The target is a DUF5063 domain-containing protein from Sphingomonadaceae.

Target sequence: MSEVHPQWHDIEASINGFLSLLSGTSKDSDGRLAKLAMALDSLVWAYNHSSDVEPDTDDVDNPQSDYDLLAKRASEVFPELGYYCDVDPDESIEQKIGVGDAIDDIADIARDLSEVLWLKQNVSENEAVWMFRFGYESHWGRHLHDLRRYLHVVMN

Starting minibinder: MSEELLELLEEKIEFYRENPDEPSFTLTDEMEEVVDEAVELYENGRKISRKLARAFILVMRGRKRKRR

Predicted starting complex, target first:
């Protein structure tokens, strides 16, 4: 079988689809926001079509991801994105309205997903799948959903 | 132990010390187990596995709000 873990193929494609947006491959200014929206939707689809795995963990250090570089790249590719009003749906309805940051969202997602790819290459596919799923549930998924709601408003 | 892991562990311990009655309402059971186990191992001078360390870092990153 050419592919032992079919869910990793879809996960990897969704990660690369998102990360490629930061490499300066966006040459169609009218389509950049649409491509971002599609990349975010693909990541959620990949998560929802994945299943928990039990990783065999090796004790290997991750490389440090460069958040500042990723944020700089994000701001260069998406200069039109900015701050937005944000609330936590699981907090009091009387909560103070917060401020979300679309560039931070992109950078945080990119940092976490880059680390997932590193785990695939240097540890194991199961470790990468586990971290993709756990990261969605604990960190980058919230950034994605906040960003996606803001992006919907910006685009429409 | 990475610098980020150490800083996050000490930050969480300081938070607990300053807020002994604060409940952890925003975490799933799995996330809370990750935090509790990592802090317990650290406080007892025991080794934290790479998997637990990475998971703990992600949970702590997710607790940071983007507010200004």
């Amino acid at each position: 079988m050419s592919e032992v873990h079919p869910q990793w193929h879809d996960i990897e494609a969704s990660i690369n689809g998102f990360l490629s947006l930061l490499s300066g491959t966006s040459k169609d200014s009218d389509g950049r926001l649409a491509k971002l929206a599609m990349a975010l939707d693909s990541l959620v689809w990949a998560y929802n079509h994945s299943s928990d795995v039990e990783p065999d963990t090796d004790d290997v250090d991750n490389p440090q991801s460069d958040y500042d570089l990723l944020a700089k790249r994000a701001s260069e590719v998406f200069p039109e994105l900015g701050y937005y009003c944000d609330v936590d749906p699981d907090e009091s309805i009387e909560q103070k309205i917060g401020v979300g940051d679309a560039i931070d969202d992109i950078a945080d997602i990119a940092r976490d997903l880059s680390e997932v790819l590193w785990l695939k290459q240097n540890v194991s596919e199961n470790e990468a799948v586990w971290m993709f799923r756990f990261g969605y549930e604990s960190h980058w998924g919230r950034h994605l959903h906040d960003l996606r709601r803001y992006l919907h408003v910006v685009m429409n | 132990m990475s610098e980020e892991l150490l800083e996050l562990l000490e930050e969480k311990i300081e938070f607990y010390r300053e807020n002994p009655d604060e409940p952890s309402f925003t975490l799933t059971d799995e996330m809370e187990e990750v935090v509790d186990e990592a802090v317990e191992l650290y406080e007892n001078g025991r080794k934290i596995s790479r998997k637990l360390a990475r998971a703990f870092i992600l949970v702590m990153r997710g607790r940071k709000r983007k507010r200004r």

All structures here are models, and every effect on binding is computed rather than measured.

The first variant changes the binder's V to A at position 34 and R to L at position 67. V34, in helix 2, rests against the target's F134, while R67, in a loop, only grazes the target's G98 and V99. The modelled interface deteriorates, so the starting design remains the parent. The variant has no reliable pose. Alanine may cover the aromatic ring less well than valine, but the two changes cannot be separated.

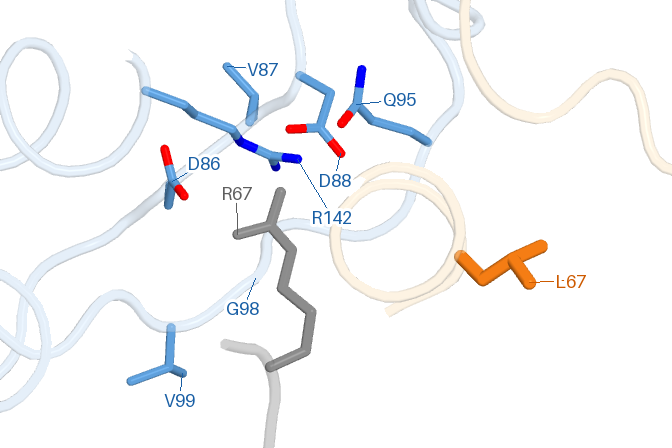
R to L at position 67, overlaid on the parent's pose near the target's D86, G98 and V99, with the old side chain gray, the new one orange and target residues blue. The close-ups each come from a single predicted structure, whose polar contacts are dashed; the description keeps to bonds found in a majority of the models.

Two changes fall in helix 3: K to N at position 51 and A to Y at position 55. K51 lies against the target's P55 and W130, and A55 against its W130 and F134. The pair is predicted to be damaging and is dropped. No binding position emerges with confidence. Asparagine gives up lysine's reach and charge, and tyrosine may be too bulky beside the target's rings.

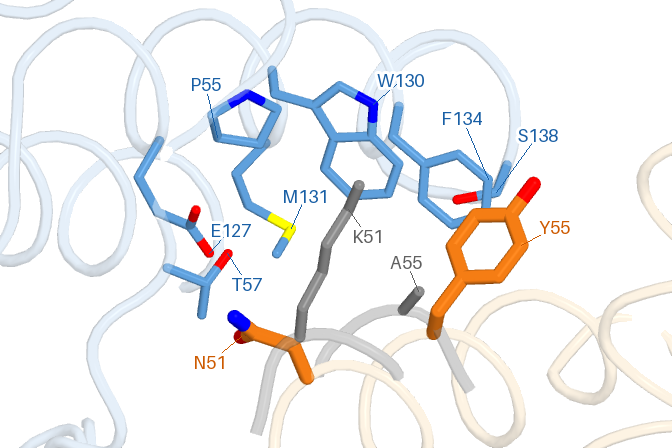
K to N at position 51 and A to Y at position 55, overlaid on the parent's pose by the target's P55, W130 and F134.

Also in helix 3, R becomes N at position 61. The arginine forms salt bridges with the target's D112 and E115 and touches its H139 and like-charged R111. Predicted affinity decreases, and R61 stays. The model cannot place this variant reliably. A short, neutral amide probably loses both the attraction to the acids and the reach to H139.

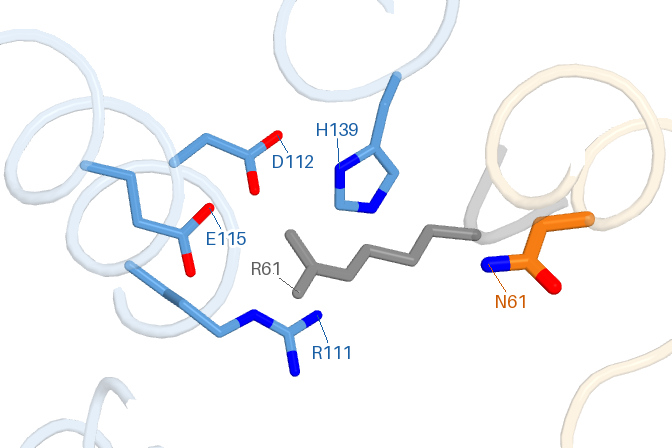
R to N at position 61, overlaid on the parent's pose with the target's R111, D112, E115 and H139.

The next variant has K to H at position 47 and L to Y at position 58. K47, in a loop, brushes the target's D59, and L58, in helix 3, sits on its M131 and F134. The modelled interface deteriorates and both changes are discarded. The pose is uncertain. A rigid, polar-tipped ring may fit poorly in leucine's place, though the histidine could also contribute.

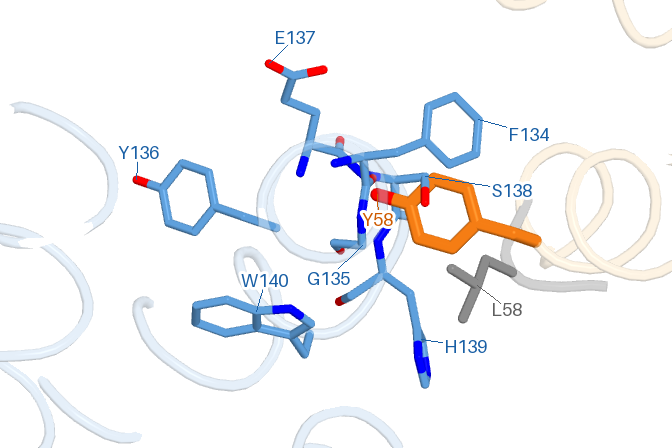
L to Y at position 58, overlaid on the parent's pose near the target's F134, S138 and H139.

Four changes come together: K to Q at position 51, L to F at position 58, R to H at position 65 and K to S at position 66. K51 contacts the target's P55 and W130, and L58 its M131 and F134. In the binder's tail, R65 is near the target's like-charged R142, and K66 pairs with its D146. Predicted affinity decreases, leaving the parent in place. With no dependable pose, the cause stays open: the set removes positive charge and also enlarges a packing residue.

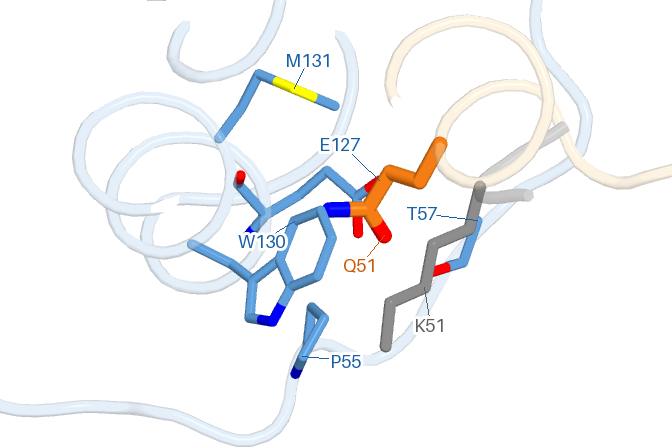
K to Q at position 51, overlaid on the parent's pose beside the target's P55, E127 and W130.

In helix 3, R changes to K at position 50. The arginine lies along the target's loop from D59 to D61, forming salt bridges with both aspartates and a hydrogen bond to the backbone of V60. The change is predicted to be tolerated, with no clear gain, and the parent keeps R50. Lysine covers the same stretch and still pairs with D61. The other polar contacts disappear, which suggests they contribute little.

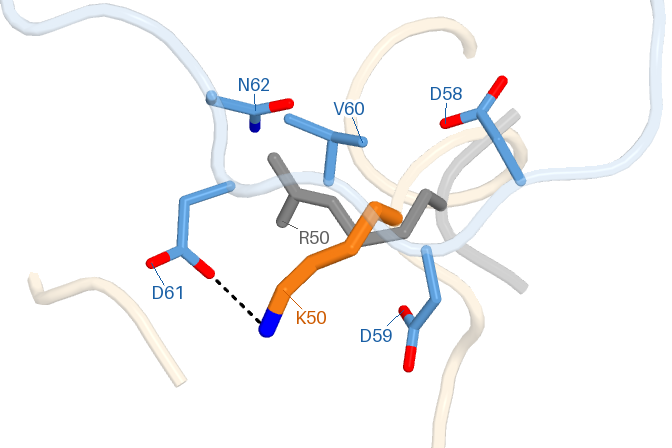
R to K at position 50, beside the target's D59, V60 and D61.

A charge reversal in helix 2 turns E to K at position 30. The glutamate rests on the target's F134, close to its equally negative E137. The modelled interface improves, and this variant becomes the parent. K30 keeps the F134 contact, adds the target's W130 and forms a salt bridge with E137. The likely reason is that repulsion becomes attraction while lysine's hydrocarbon stem lies against the rings.

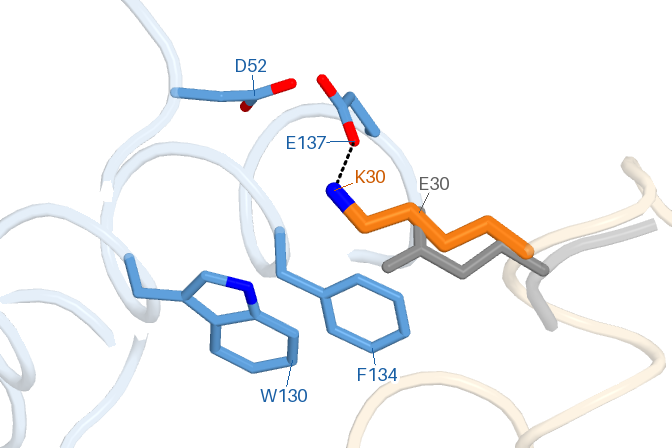
E to K at position 30, with the target's W130, F134 and E137.

One turn along that helix, V becomes R at position 34, where the valine contacts the target's F134. Predicted affinity decreases sharply, so V34 is retained. There is no trustworthy pose to inspect, but a long, charged side chain is probably hard to accommodate where a compact hydrophobic one meets the ring.

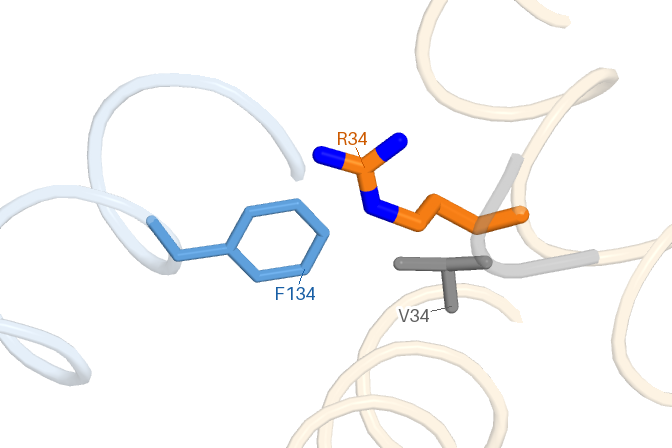
V to R at position 34, next to the target's F134.

This variant combines R to Y at position 54 with R to K at position 63. R54, in helix 3, touches the target's N62, L119 and M131 and pairs with its E127. R63, in a loop, pairs with the target's D90 near its R142. The combination is predicted to be severely damaging and is set aside. The pose is unresolved. Tyrosine is the likelier cause, since it removes a charge that lysine preserves, but neither change is tested alone.

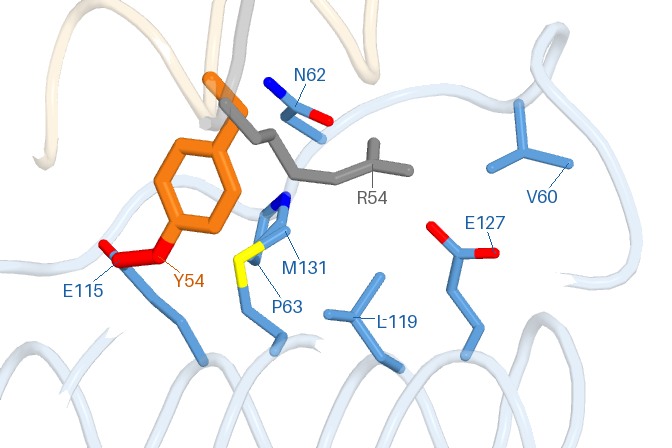
R to Y at position 54, among the target's N62, L119, E127 and M131.

A single change takes A to L at position 55, where alanine faces the target's W130 and F134. The modelled interface deteriorates, and the parent is unchanged. Leucine keeps those contacts and adds the target's M131, while the binder's F25 and T26 reach the target's R142 and D90. However, the binder's K30 loses its packing on W130, and its R50 that on the target's V60. In this background, the extra bulk may unsettle neighbouring contacts.

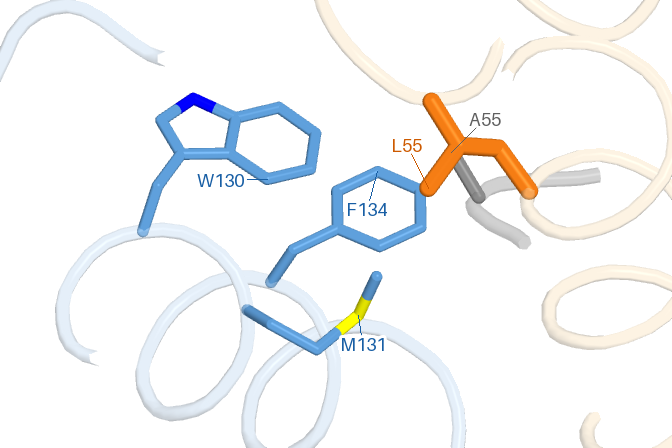
A to L at position 55, against the target's W130, M131 and F134.

Next come K to H at position 30 and R to K at position 68. K30 lies on the target's W130 and F134 and pairs with its E137, whereas the terminal R68 has no lasting contact. Predicted affinity decreases, and neither change is kept. No pose is well supported. Histidine is shorter and mostly neutral, so losing the salt bridge is a plausible, though not isolated, cause.

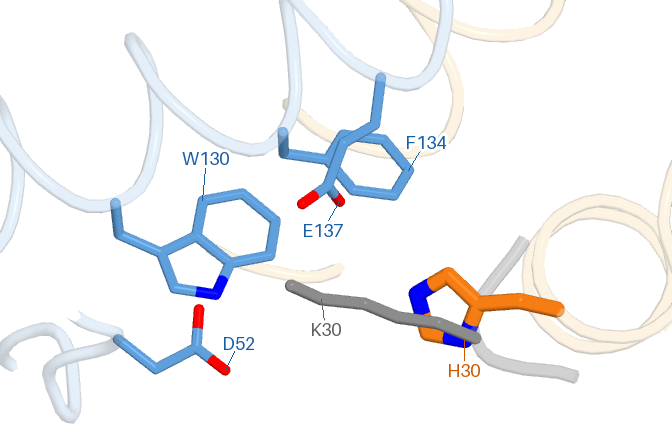
K to H at position 30, near the target's W130, F134 and E137.

Helix 3 receives R to V at position 50 and L to D at position 58. R50 runs along the target's D59 to D61, pairing with both acids, and L58 touches its M131, F134 and H139. The changes are predicted to be damaging and are not carried forward. The binder shifts, with V50 making backbone hydrogen bonds to the target's V60 and D61. D58 keeps H139 but leaves the hydrophobic residues and approaches the target's negative D112. The binder's R54 and R61 also lose salt bridges. An acid in place of hydrophobic packing may explain much of this, although valine's share is unknown.

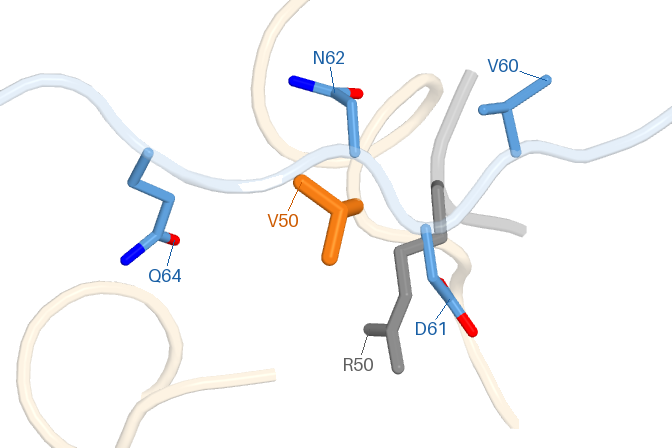
R to V at position 50, with the parent overlaid on the new pose near the target's V60, D61 and N62.

Another variant changes K to A at position 30, where lysine contacts the target's W130, F134 and E137. The modelled interface deteriorates greatly, so K30 stays. The model finds no convincing pose. Alanine does not repel E137 as the original glutamate does, so avoiding repulsion appears insufficient: this position seems to need length as well as a suitable charge.

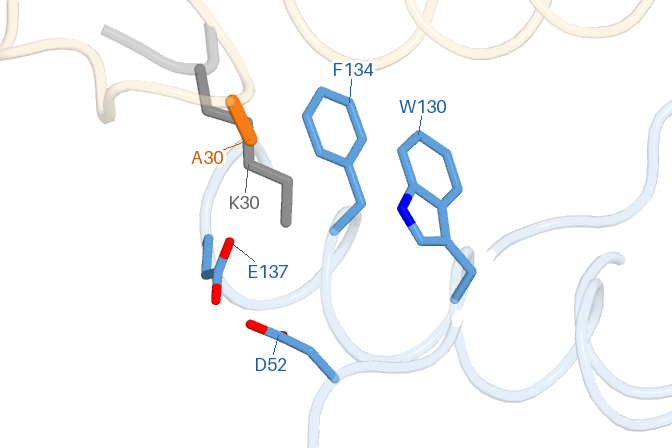
K to A at position 30, with the target's W130, F134 and E137.

The next set is S to N at position 24, K to R at position 51, A to L at position 55 and R to Y at position 65. The loop residues S24 and R65 make no persistent contact in this parent. K51 touches the target's P55 and E127, and A55 its W130 and F134. Predicted affinity increases, and all four changes enter the parent.

The pose shifts. R51 pairs with the target's E127, rests on its T57 and makes a backbone hydrogen bond to its D59, while L55 spans the target's W130, M131 and F134. N24 makes only glancing contacts and Y65 no steady ones. The binder's K64 gains salt bridges with the target's D86 and D146, as its R61 loses the one with D112. Leucine at position 55 is unfavorable alone, so the other changes may create a pose that suits it, but none can take sole credit.

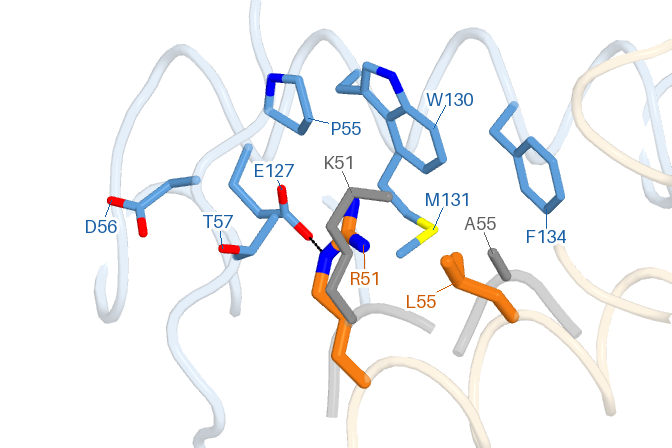
K to R at position 51 and A to L at position 55, by the target's T57, E127, W130, M131 and F134.

Then T changes to K at position 26 and R to T at position 50. T26, in a loop, skims the target's D90. R50 lies along the target's D59 to D61, with a salt bridge and a backbone hydrogen bond to D59. The pair is predicted to be advantageous and gives the new parent. T50 keeps just the backbone bond, K26 has no steady partner, and the binder's R54 gains a hydrogen bond to the target's N62. A smaller residue at position 50 may let helix 3 settle against the loop, or K26 may help through attraction to nearby acids.

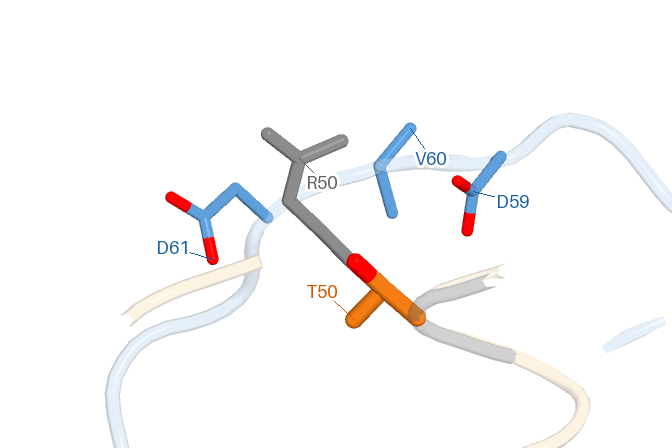
R to T at position 50, beside the target's D59, V60 and D61.

One variant carries M to F at position 1, L to Y at position 55, L to F at position 58 and Y to N at position 65. M1 grazes the target's D61, and Y65 has no steady contact. L55 covers the target's W130, M131 and F134, and L58 its F134 and H139. Predicted affinity decreases steeply, and the set is rejected. The pose is again uncertain. Crowding by the two rings in helix 3 would fit the earlier aromatic variants there, though each of those also includes other changes.

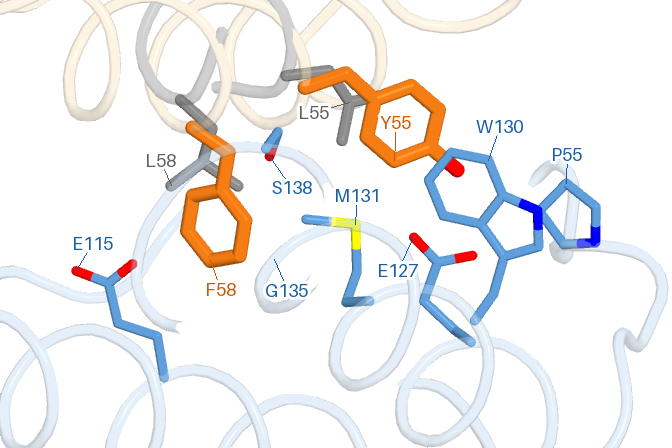
L to Y at position 55 and L to F at position 58, near the target's W130, M131 and S138.

In a binder loop, N becomes D at position 24. The asparagine lightly touches the target's D88 and E91. The modelled interface deteriorates, so N24 remains. D24 makes no stable contact, and the binder's K64 loses its salt bridge with the target's D86, although new hydrogen bonds form at the target's D61 and N62. Since the two side chains are similar in size, repulsion from the acidic loop is the likely reason.

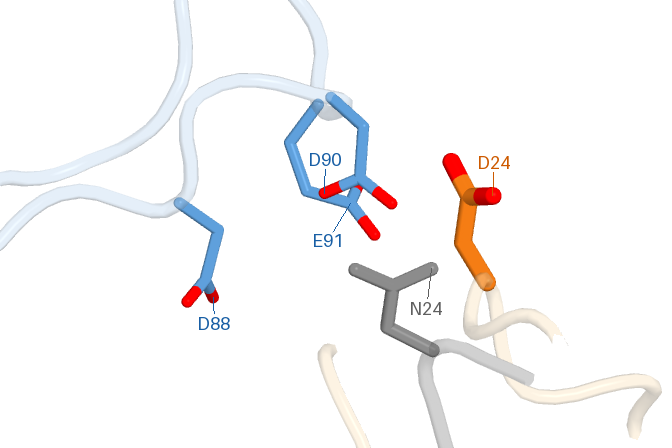
N to D at position 24, facing the target's D88, D90 and E91.

A further variant has L to E at position 8 and R to Q at position 63. L8, in helix 1, has no regular contact with the target, and the loop residue R63 brushes the target's R142. The modelled interface improves, and both changes are kept. E8 remains out of contact, Q63 still brushes R142, and the binder's R61 stops packing on the target's R111. Less repulsion between arginines may help, but the contacts do not clearly explain the gain.

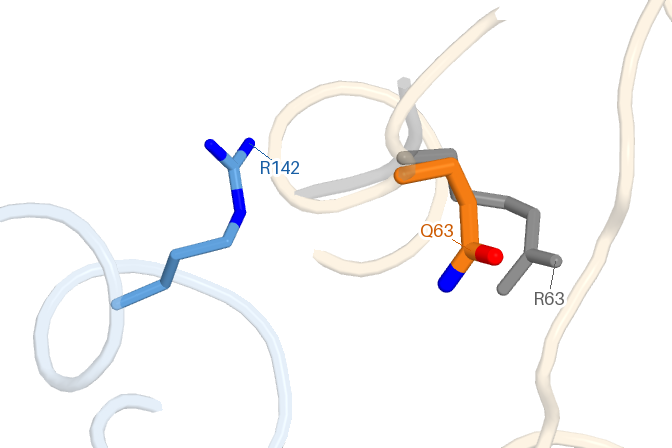
R to Q at position 63, near the target's R142.

That variant is the best design overall, with a confidently modelled interface and a predicted affinity far above that of the start. It carries E8, N24, K26, K30, T50, R51, L55, Q63 and Y65.

Final sequence: MSEELLEELEEKIEFYRENPDEPNFKLTDKMEEVVDEAVELYENGRKISTRLARLFILVMRGQKYKRR

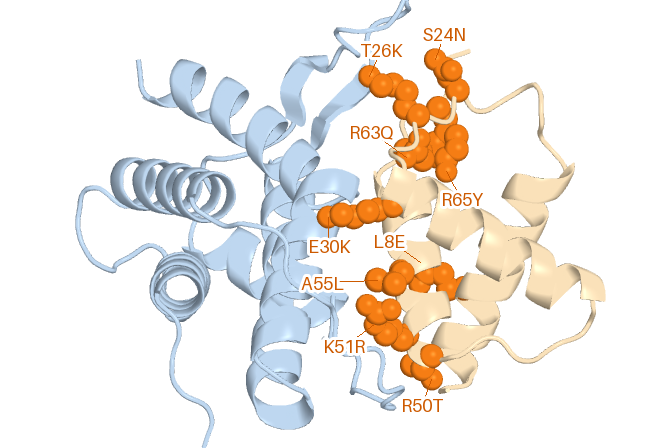
The final complex, with the target pale blue, the binder pale orange and the side chains that differ from the start as orange spheres.

For this target, the predictions favor a hydrophobic centre surrounded by positive charge. The target's F134, with W130 and M131 beside it, forms that centre, covered by the binder's M31, V34, L55, L58 and V59. Compact aliphatic side chains suit positions 34, 55 and 58, although leucine at position 55 is favored only alongside other changes.

Around the centre, the models prefer long, basic side chains. The clearest case is the binder's K30, which lies on the target's F134 and pairs with its E137 and D52. The binder's R51 and R54 pair with the target's E127 and E115, and its K26, K64 and R67 engage the acids from D86 to D90, with K64 also reaching D146. Arginine is preferred to asparagine at position 61, though it ends up on the target's H139 without its original salt bridges. Position 50 needs no charge in the final design, where threonine holds the target's D59 through a backbone hydrogen bond.

The predictions argue against an acidic residue at position 24, an acidic or short one at position 30, and arginine at position 34. On weaker evidence, drawn from combined changes, they also disfavor neutral amides at position 51, aromatic rings at positions 54, 55 and 58, and an acid at position 58.